Interviewer: The target is bacterial small ribosomal subunit protein uS11: MSSGVLNIQATFNNTIVTLADKDGNVIASSSSGSMGFKGTKKGTPFAASKVGDFIGEKAQAMGIKEVEAVIRGVGPGRESALRSFMGKGIEITAILDTTPVPHNGPKPKKRRRV

The starting minibinder is: DDFPSYYELVVDENAPARLRVEIVQAREQEHINAIVRSIRIFIRERGVRYITFRFGKGVSDEIQREILRRVLEEMLAN

Modelled complex:
Amino acid sequence: MSSGVLNIQATFNNTIVTLADKDGNVIASSSSGSMGFKGTKKGTPFAASKVGDFIGEKAQAMGIKEVEAVIRGVGPGRESALRSFMGKGIEITAILDTTPVPHNGPKPKKRRRV
Amino acid sequence: DDFPSYYELVVDENAPARLRVEIVQAREQEHINAIVRSIRIFIRERGVRYITFRFGKGVSDEIQREILRRVLEEMLAN
Repeated sequence: MSSGVLNIQATFNNTIVTLADKDGNVIASSSSGSMGFKGTKKGTPFAASKVGDFIGEKAQAMGIKEVEAVIRGVGPGRESALRSFMGKGIEITAILDTTPVPHNGPKPKKRRRV
Repeated sequence: DDFPSYYELVVDENAPARLRVEIVQAREQEHINAIVRSIRIFIRERGVRYITFRFGKGVSDEIQREILRRVLEEMLAN
């Protein structure tokens, strides 16, 4: 088992990082809350970096050499968690942003008038 | 300095929101900047949200991480 998928879910109140194999079986999972952060501090980049470090250590221990990164959410910890994970020397072979994006958010509908 | 980075950006016509990036050689910040700038065009103009990477032996771990960091920033910018 040398390849995996790294899921990072970042909300304003939490950052959750999950390492899975290519079949989708969870190998390790952690979050800012499970690391001991409380309240709004759970959503901070610092808390996210600690989660990323922890999961990165687990990936190293399991012999994972590379992962695809799947990013979801708009919380501030998205980059911090991934950056900390990368610091463990594991290669990132893909980045996929699955964040639900409201492309049809509130904006004036363009109507051409001639 | 005039030695160019060697990289290729490949679009799958059956999955236009996907981009495959193969980087054979990148050794300097100027190489990183050019690669990221090229990828940014695909992100902004084609709405690419799935990018795969393959790094050749001419790309150090430090440079790989910096390219990945910069690309993540571009994907998350609105």

All structures and binding changes here come from computer predictions, not measurements.

The first step is Phe53Leu in the binder. Estimate whether it improves, impairs or maintains binding.

Designer: It likely impairs predicted binding, so the parent sequence stays. Binder Phe53, on strand 3, makes a backbone hydrogen bond with target Thr93 and rests against Thr93 and Ile95. With leucine, no reliable bound arrangement emerges, suggesting the larger ring helps seat the strand.

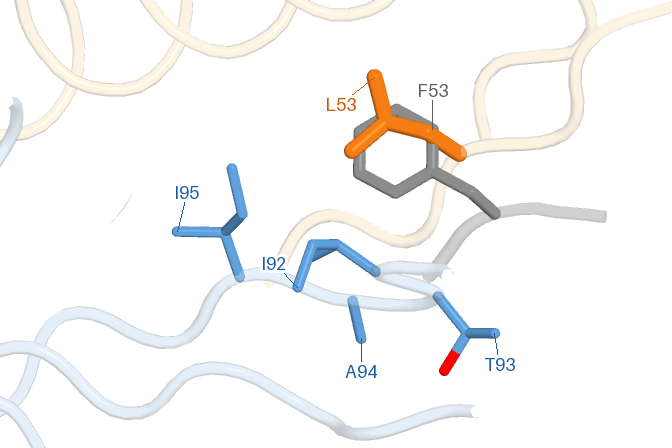
Binder Phe53Leu beside target Thr93 and Ile95, with the old side chain gray, the new one orange and target residues blue. The close-ups each come from a single predicted structure, whose polar contacts are dashed; the description keeps to bonds found in a majority of the models.

Interviewer: Does Arg69Leu favour or disfavour binding?

Designer: It is predicted to favour binding strongly, and joins the parent sequence. On binder helix 2, arginine only grazes target Glu79 and Arg83. Leucine settles against target Arg83 and Met86, and the binder shifts position. A nonpolar side chain probably suits methionine and arginine's hydrocarbon stem, while removing a positive charge near Arg83.

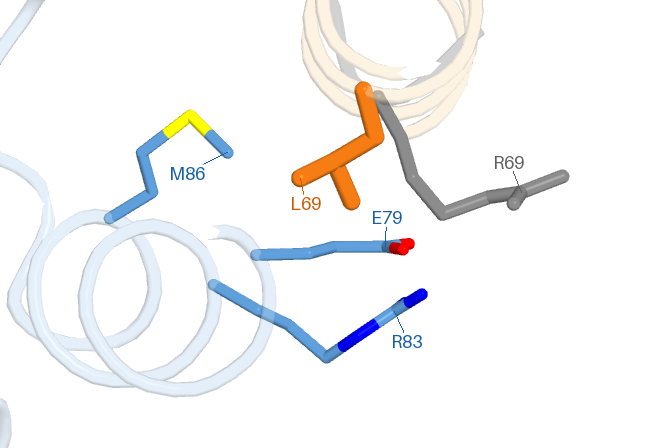
Arg69Leu near target Glu79, Arg83 and Met86, with the old binder overlaid on the new pose.

Interviewer: Characterise the combined effect of Tyr6Phe, Leu69Phe and Leu76Val.

Designer: Neutral: predicted binding is about the same, and none is kept. Binder loop position 6 loses its contact with target Arg113. Phe69 adds target Glu79 and Leu82, while Val76 adds target Val74. As the binder shifts, its Leu72 trades target Leu82 and Ile95 for Ile71 and Arg78. Gains and losses may cancel.

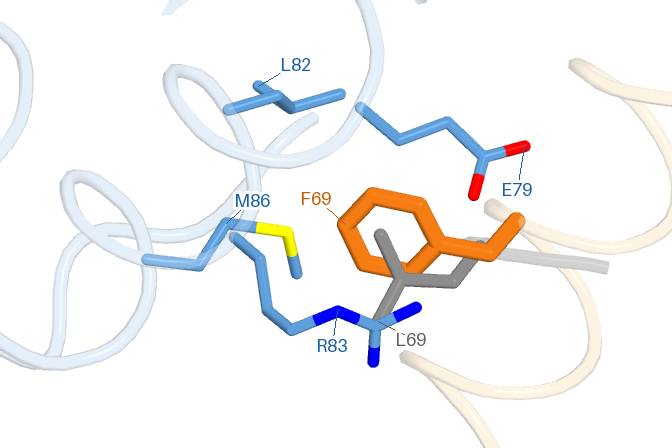
Leu69Phe with target Glu79, Leu82, Arg83 and Met86.

Interviewer: Are Gln64Lys and Glu73Arg together expected to increase affinity?

Designer: Yes, an increase is expected, and both enter the parent sequence. Neither original residue on binder helix 2 has a steady target contact. Lys64 now brushes target Glu91, and Arg73 forms a salt bridge with target Glu79, despite lying near the positive Arg83. Complementing these acidic residues plausibly helps, though neither mutation can be credited alone.

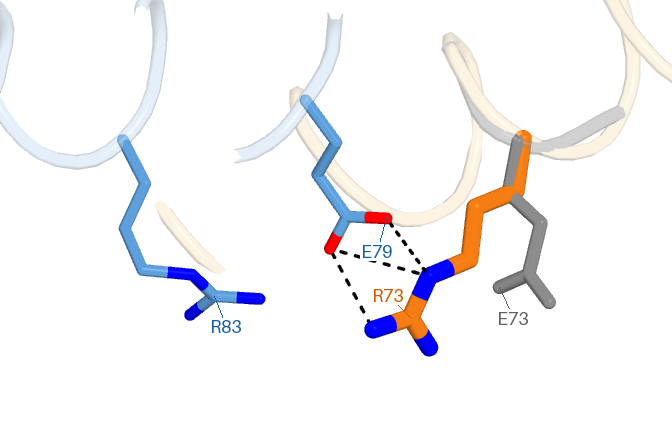
Glu73Arg with target Glu79 and Arg83.

Interviewer: What is your estimate for Leu68Ala?

Designer: It likely maintains predicted binding, and is not adopted at this step. Leu68 on binder helix 2 lies against target Met86, Ile92 and Ile95, which alanine scarcely reaches. That packing appears dispensable.

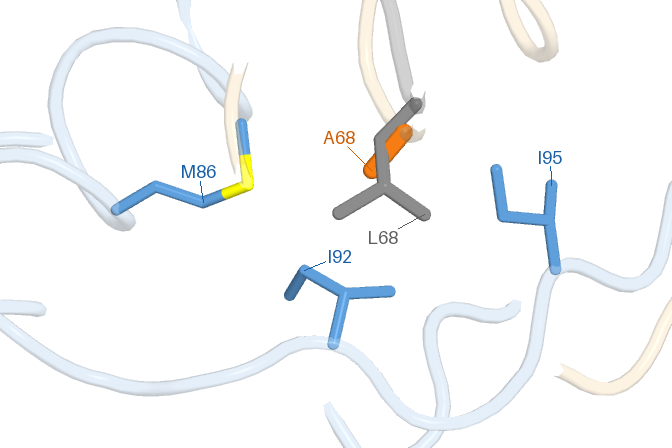
Leu68Ala with target Met86, Ile92 and Ile95.

Interviewer: Comment on whether Leu72Ile favours binding.

Designer: It disfavours binding in the model, so leucine stays. This helix 2 position keeps target Ile95 but exchanges Glu79 for Ile71 and Leu82. Binder Arg73 also stops packing against target Glu79. Isoleucine branches closer to the backbone, which may fit this spot less well.

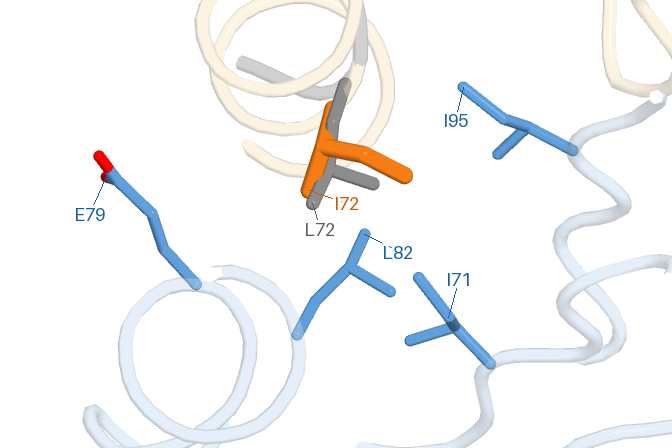
Leu72Ile with target Ile71, Glu79, Leu82 and Ile95.

Interviewer: How would you characterise Arg49Lys, Phe53Tyr and Arg73Met together?

Designer: Very unfavourable: predicted binding suffers greatly, and all are dropped. In a binder loop, Lys49 retains arginine's backbone pairing and salt bridge with target Asp97, but loses its side-chain hydrogen bonds to the Asp97 and Thr99 backbone. Tyr53 keeps phenylalanine's contacts while adding a polar hydroxyl. Met73 touches target Glu79 but cannot form the salt bridge. Their shares of the loss cannot be separated.

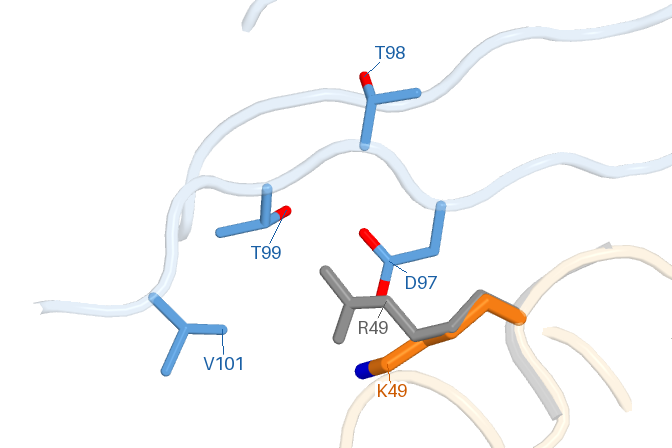
Arg49Lys with target Asp97 and Thr99.

Interviewer: Should we expect higher affinity from Thr52His with Arg65Leu?

Designer: No, little change is expected, and the parent sequence stands. On binder strand 3, histidine loosens threonine's contact with target Ala94. On helix 2, Leu65 keeps target Met86 and adds Arg83, but binder Leu69 exchanges target Met86 for Glu79. The packing seems merely redistributed.

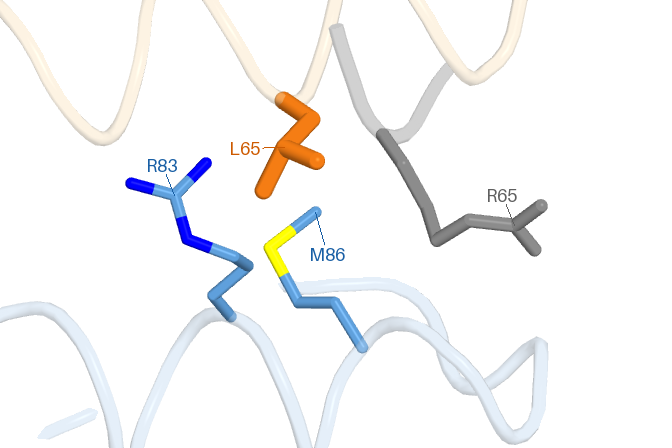
Arg65Leu with target Arg83 and Met86.

Interviewer: Estimate the effect of Arg49Ile, Ile51Val and Leu69Phe.

Designer: They likely impair predicted binding, and are discarded. Binder Ile49 keeps the backbone bond to target Asp97 and touches Leu96, but gives up arginine's polar side-chain contacts. Val51, on strand 3, preserves the backbone bond to target Ile95. Phe69 again broadens its contacts, while binder Leu68 loses target Ile95. No single cause stands out.

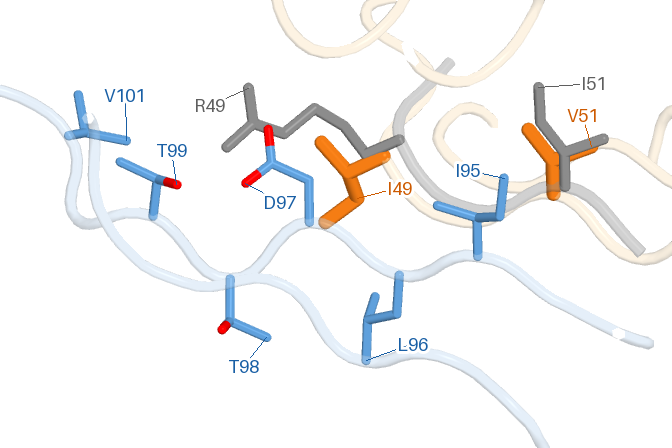
Arg49Ile and Ile51Val with target Ile95, Leu96, Asp97 and Thr99.

Interviewer: Does Leu76Phe favour or disfavour binding?

Designer: It is predicted to do neither, so leucine remains. Near the end of binder helix 2, the ring keeps target Arg78 and also reaches Ile71 and Asp97. Binder Thr52 and Arg73 lose their packing against target Ala94 and Glu79 respectively, perhaps offsetting that gain.

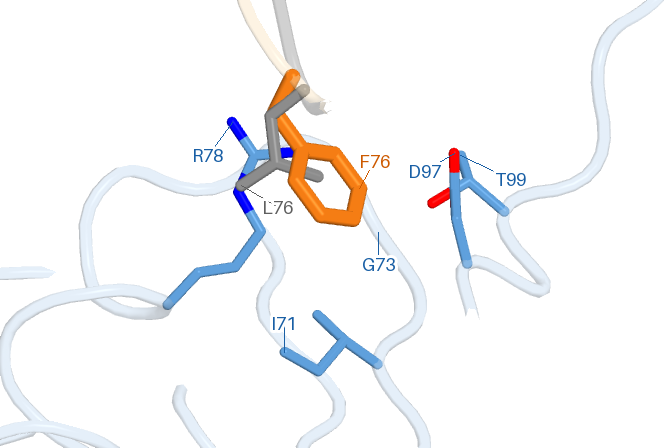
Leu76Phe with target Ile71, Arg78 and Asp97.

Interviewer: Characterise the effect of Phe55Leu.

Designer: Unfavourable: predicted binding suffers, so phenylalanine stays. On binder strand 3, it only skims target Glu91 and Ile92, and leucine makes no lasting contact. Binder Leu68 also loses target Ile95. These small changes explain little; the ring may support the binder's own fold.

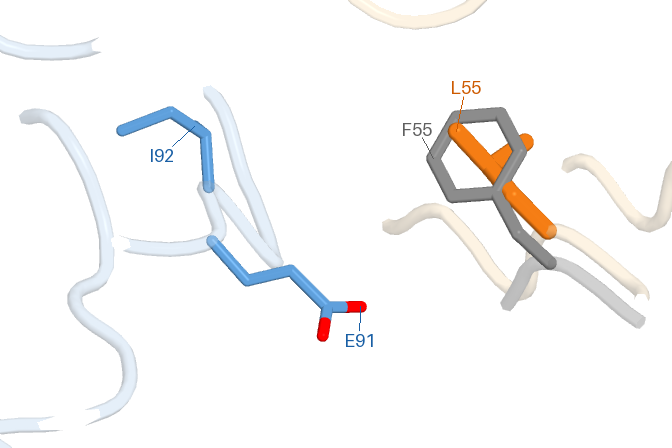
Phe55Leu with target Glu91 and Ile92.

Interviewer: Are Glu8Arg, Glu28Asp and Leu68Ala expected to increase affinity?

Designer: Yes, an increase is expected, and all three join the parent sequence. Binder positions 8, on strand 1, and 28, in a loop, have no steady target contact before or after. Ala68 again withdraws from the target's nonpolar patch, while binder Lys64 now packs against target Glu91. Leu68Ala alone was neutral, so the other mutations probably contribute, though the contacts do not show how.

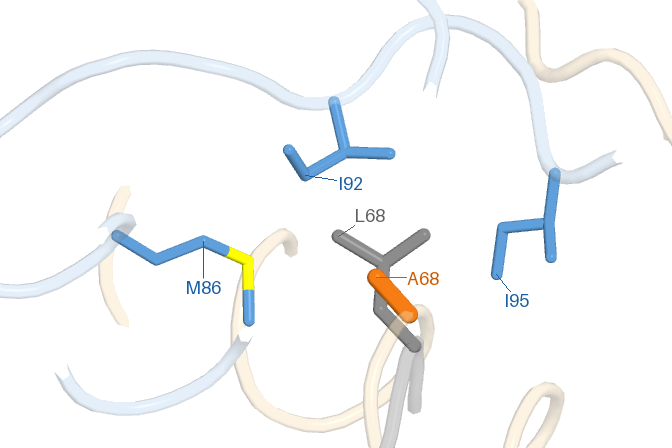
Leu68Ala with target Met86, Ile92 and Ile95.

Interviewer: Would Leu76Glu improve, impair or maintain binding?

Designer: It likely maintains predicted binding, and is not kept. Glutamate preserves leucine's contact with target Arg78, forms a salt bridge to it and touches target Val74. Binder Leu72 trades target Glu79 for Ile71 and Arg78. The cost of drawing charged groups out of water may cancel the new attraction.

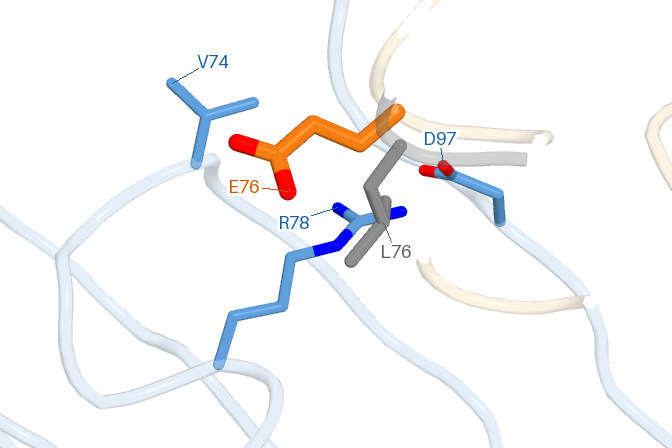
Leu76Glu with target Val74 and Arg78.

Interviewer: Comment on Ile51Leu, Leu69Ala and Leu76Phe together.

Designer: They disfavour binding in the model, and the parent sequence stands. Binder Leu51 keeps the backbone bond to target Ile95, and Phe76 again widens its reach as Thr52 loses target Ala94. Ala69 retains target Arg83 but loses Met86. That lost packing is a plausible cause, although the change at 51 could also matter.

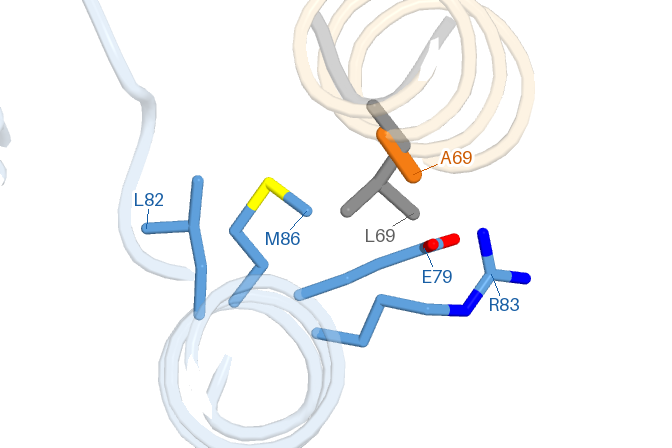
Leu69Ala with target Arg83 and Met86.

Interviewer: How would you characterise Arg49Asn?

Designer: Neutral: predicted binding is essentially unaltered, and arginine stays. Asparagine keeps both hydrogen bonds to the backbone of target Asp97, but loses the salt bridge and the bond to target Thr99. The positive charge therefore seems unnecessary.

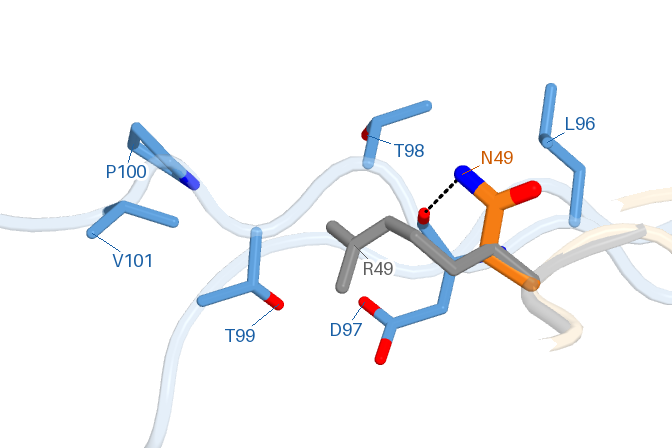
Arg49Asn with target Asp97 and Thr99.

Interviewer: Is Arg49Lys with Leu76Ala expected to increase affinity?

Designer: No, little change is expected, and neither is retained. Binder Lys49 keeps only the backbone pairing with target Asp97. Ala76 still touches target Arg78, and binder Leu72 gains target Ile71 and Arg78. Since lysine is tolerated here, the large loss in its earlier combination probably involves Phe53Tyr or Arg73Met.

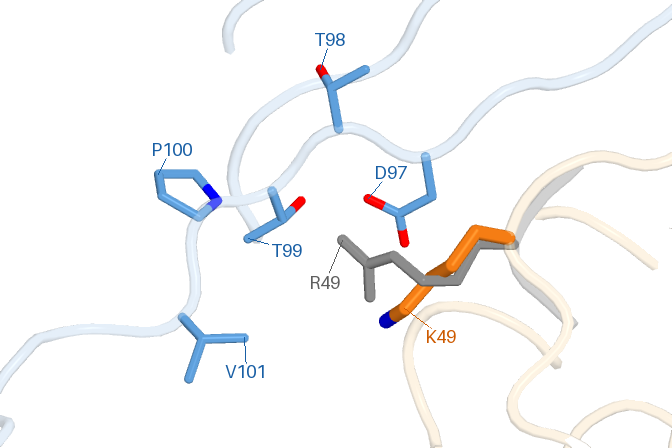
Arg49Lys with target Asp97 and Thr99.

Interviewer: Estimate the effect of Val71Asp.

Designer: It likely impairs predicted binding severely, so valine stays. On binder helix 2, valine makes only glancing contact with target Ile95, yet aspartate leaves the model without a dependable complex. A charge in nonpolar surroundings may disrupt the interface or the binder's core.

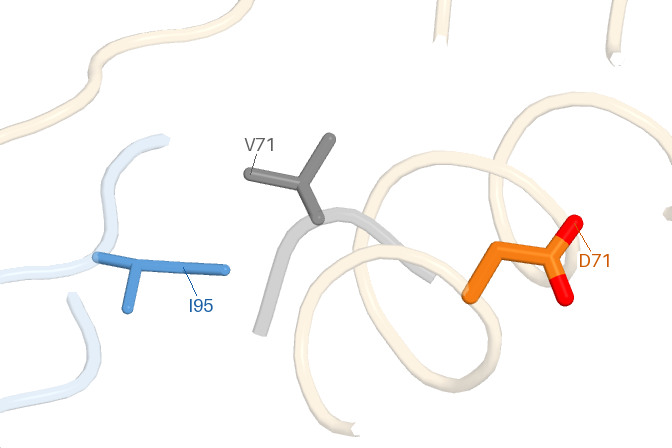
Val71Asp near target Ile95, with the variant overlaid on the earlier design's pose.

Interviewer: Do Phe53Ser and Lys64Tyr favour or disfavour binding?

Designer: They are predicted to disfavour it strongly, and are dropped. In the parent sequence, Phe53 rests against target Ile95 and Lys64 forms a salt bridge with target Glu91. The mutations remove that ring and that charge, and no trustworthy placement remains. Phe53Leu suggests that losing the ring could suffice, but Lys64Tyr may contribute.

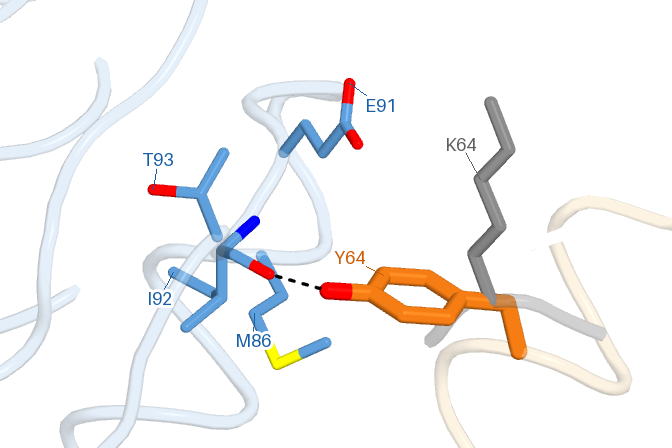
Lys64Tyr near target Met86, Glu91 and Ile92.

Interviewer: Which design comes out best, and what does this target want?

Designer: The best carries Glu8Arg, Glu28Asp, Gln64Lys, Leu68Ala, Arg69Leu and Glu73Arg: DDFPSYYRLVVDENAPARLRVEIVQARDQEHINAIVRSIRIFIRERGVRYITFRFGKGVSDEIKREIALRVLREMLAN

Its interface is confidently modelled, and its predicted binding is far better than the starting design's.

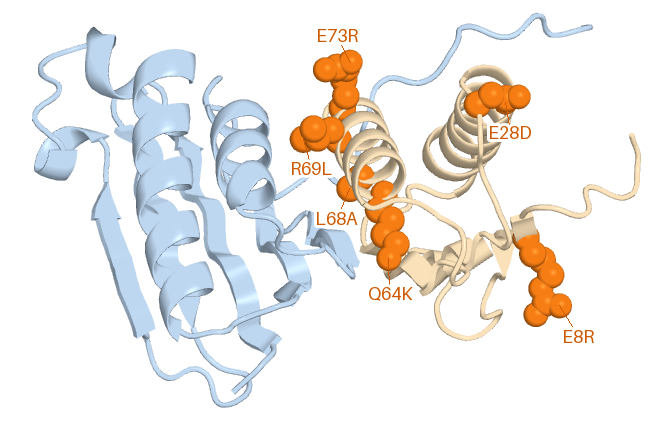
The final complex, with the target pale blue, the binder pale orange and side chains that differ from the start as orange spheres.

The predictions favour pairing backbone to backbone with the target's strand: binder positions 49, 51 and 53 bond to target Asp97, Ile95 and Thr93 respectively. Alongside, they favour nonpolar packing, with binder Phe53 against target Ile95, Leu72 against target Glu79, Leu82 and Ile95, and Leu69 against target Arg83 and Met86. Leucine at 69 gives the clearest single gain. Binder Lys64 and Arg73, favoured as a pair, supply positive partners for target Glu91 and Glu79.

Binder positions 49, 68 and 76 tolerate smaller side chains, and extra contacts at 76 bring no predicted benefit. The predictions argue against shrinking Phe53 or Phe55, swapping Leu72 for isoleucine, or placing a charged residue like arginine at 69 or aspartate at 71.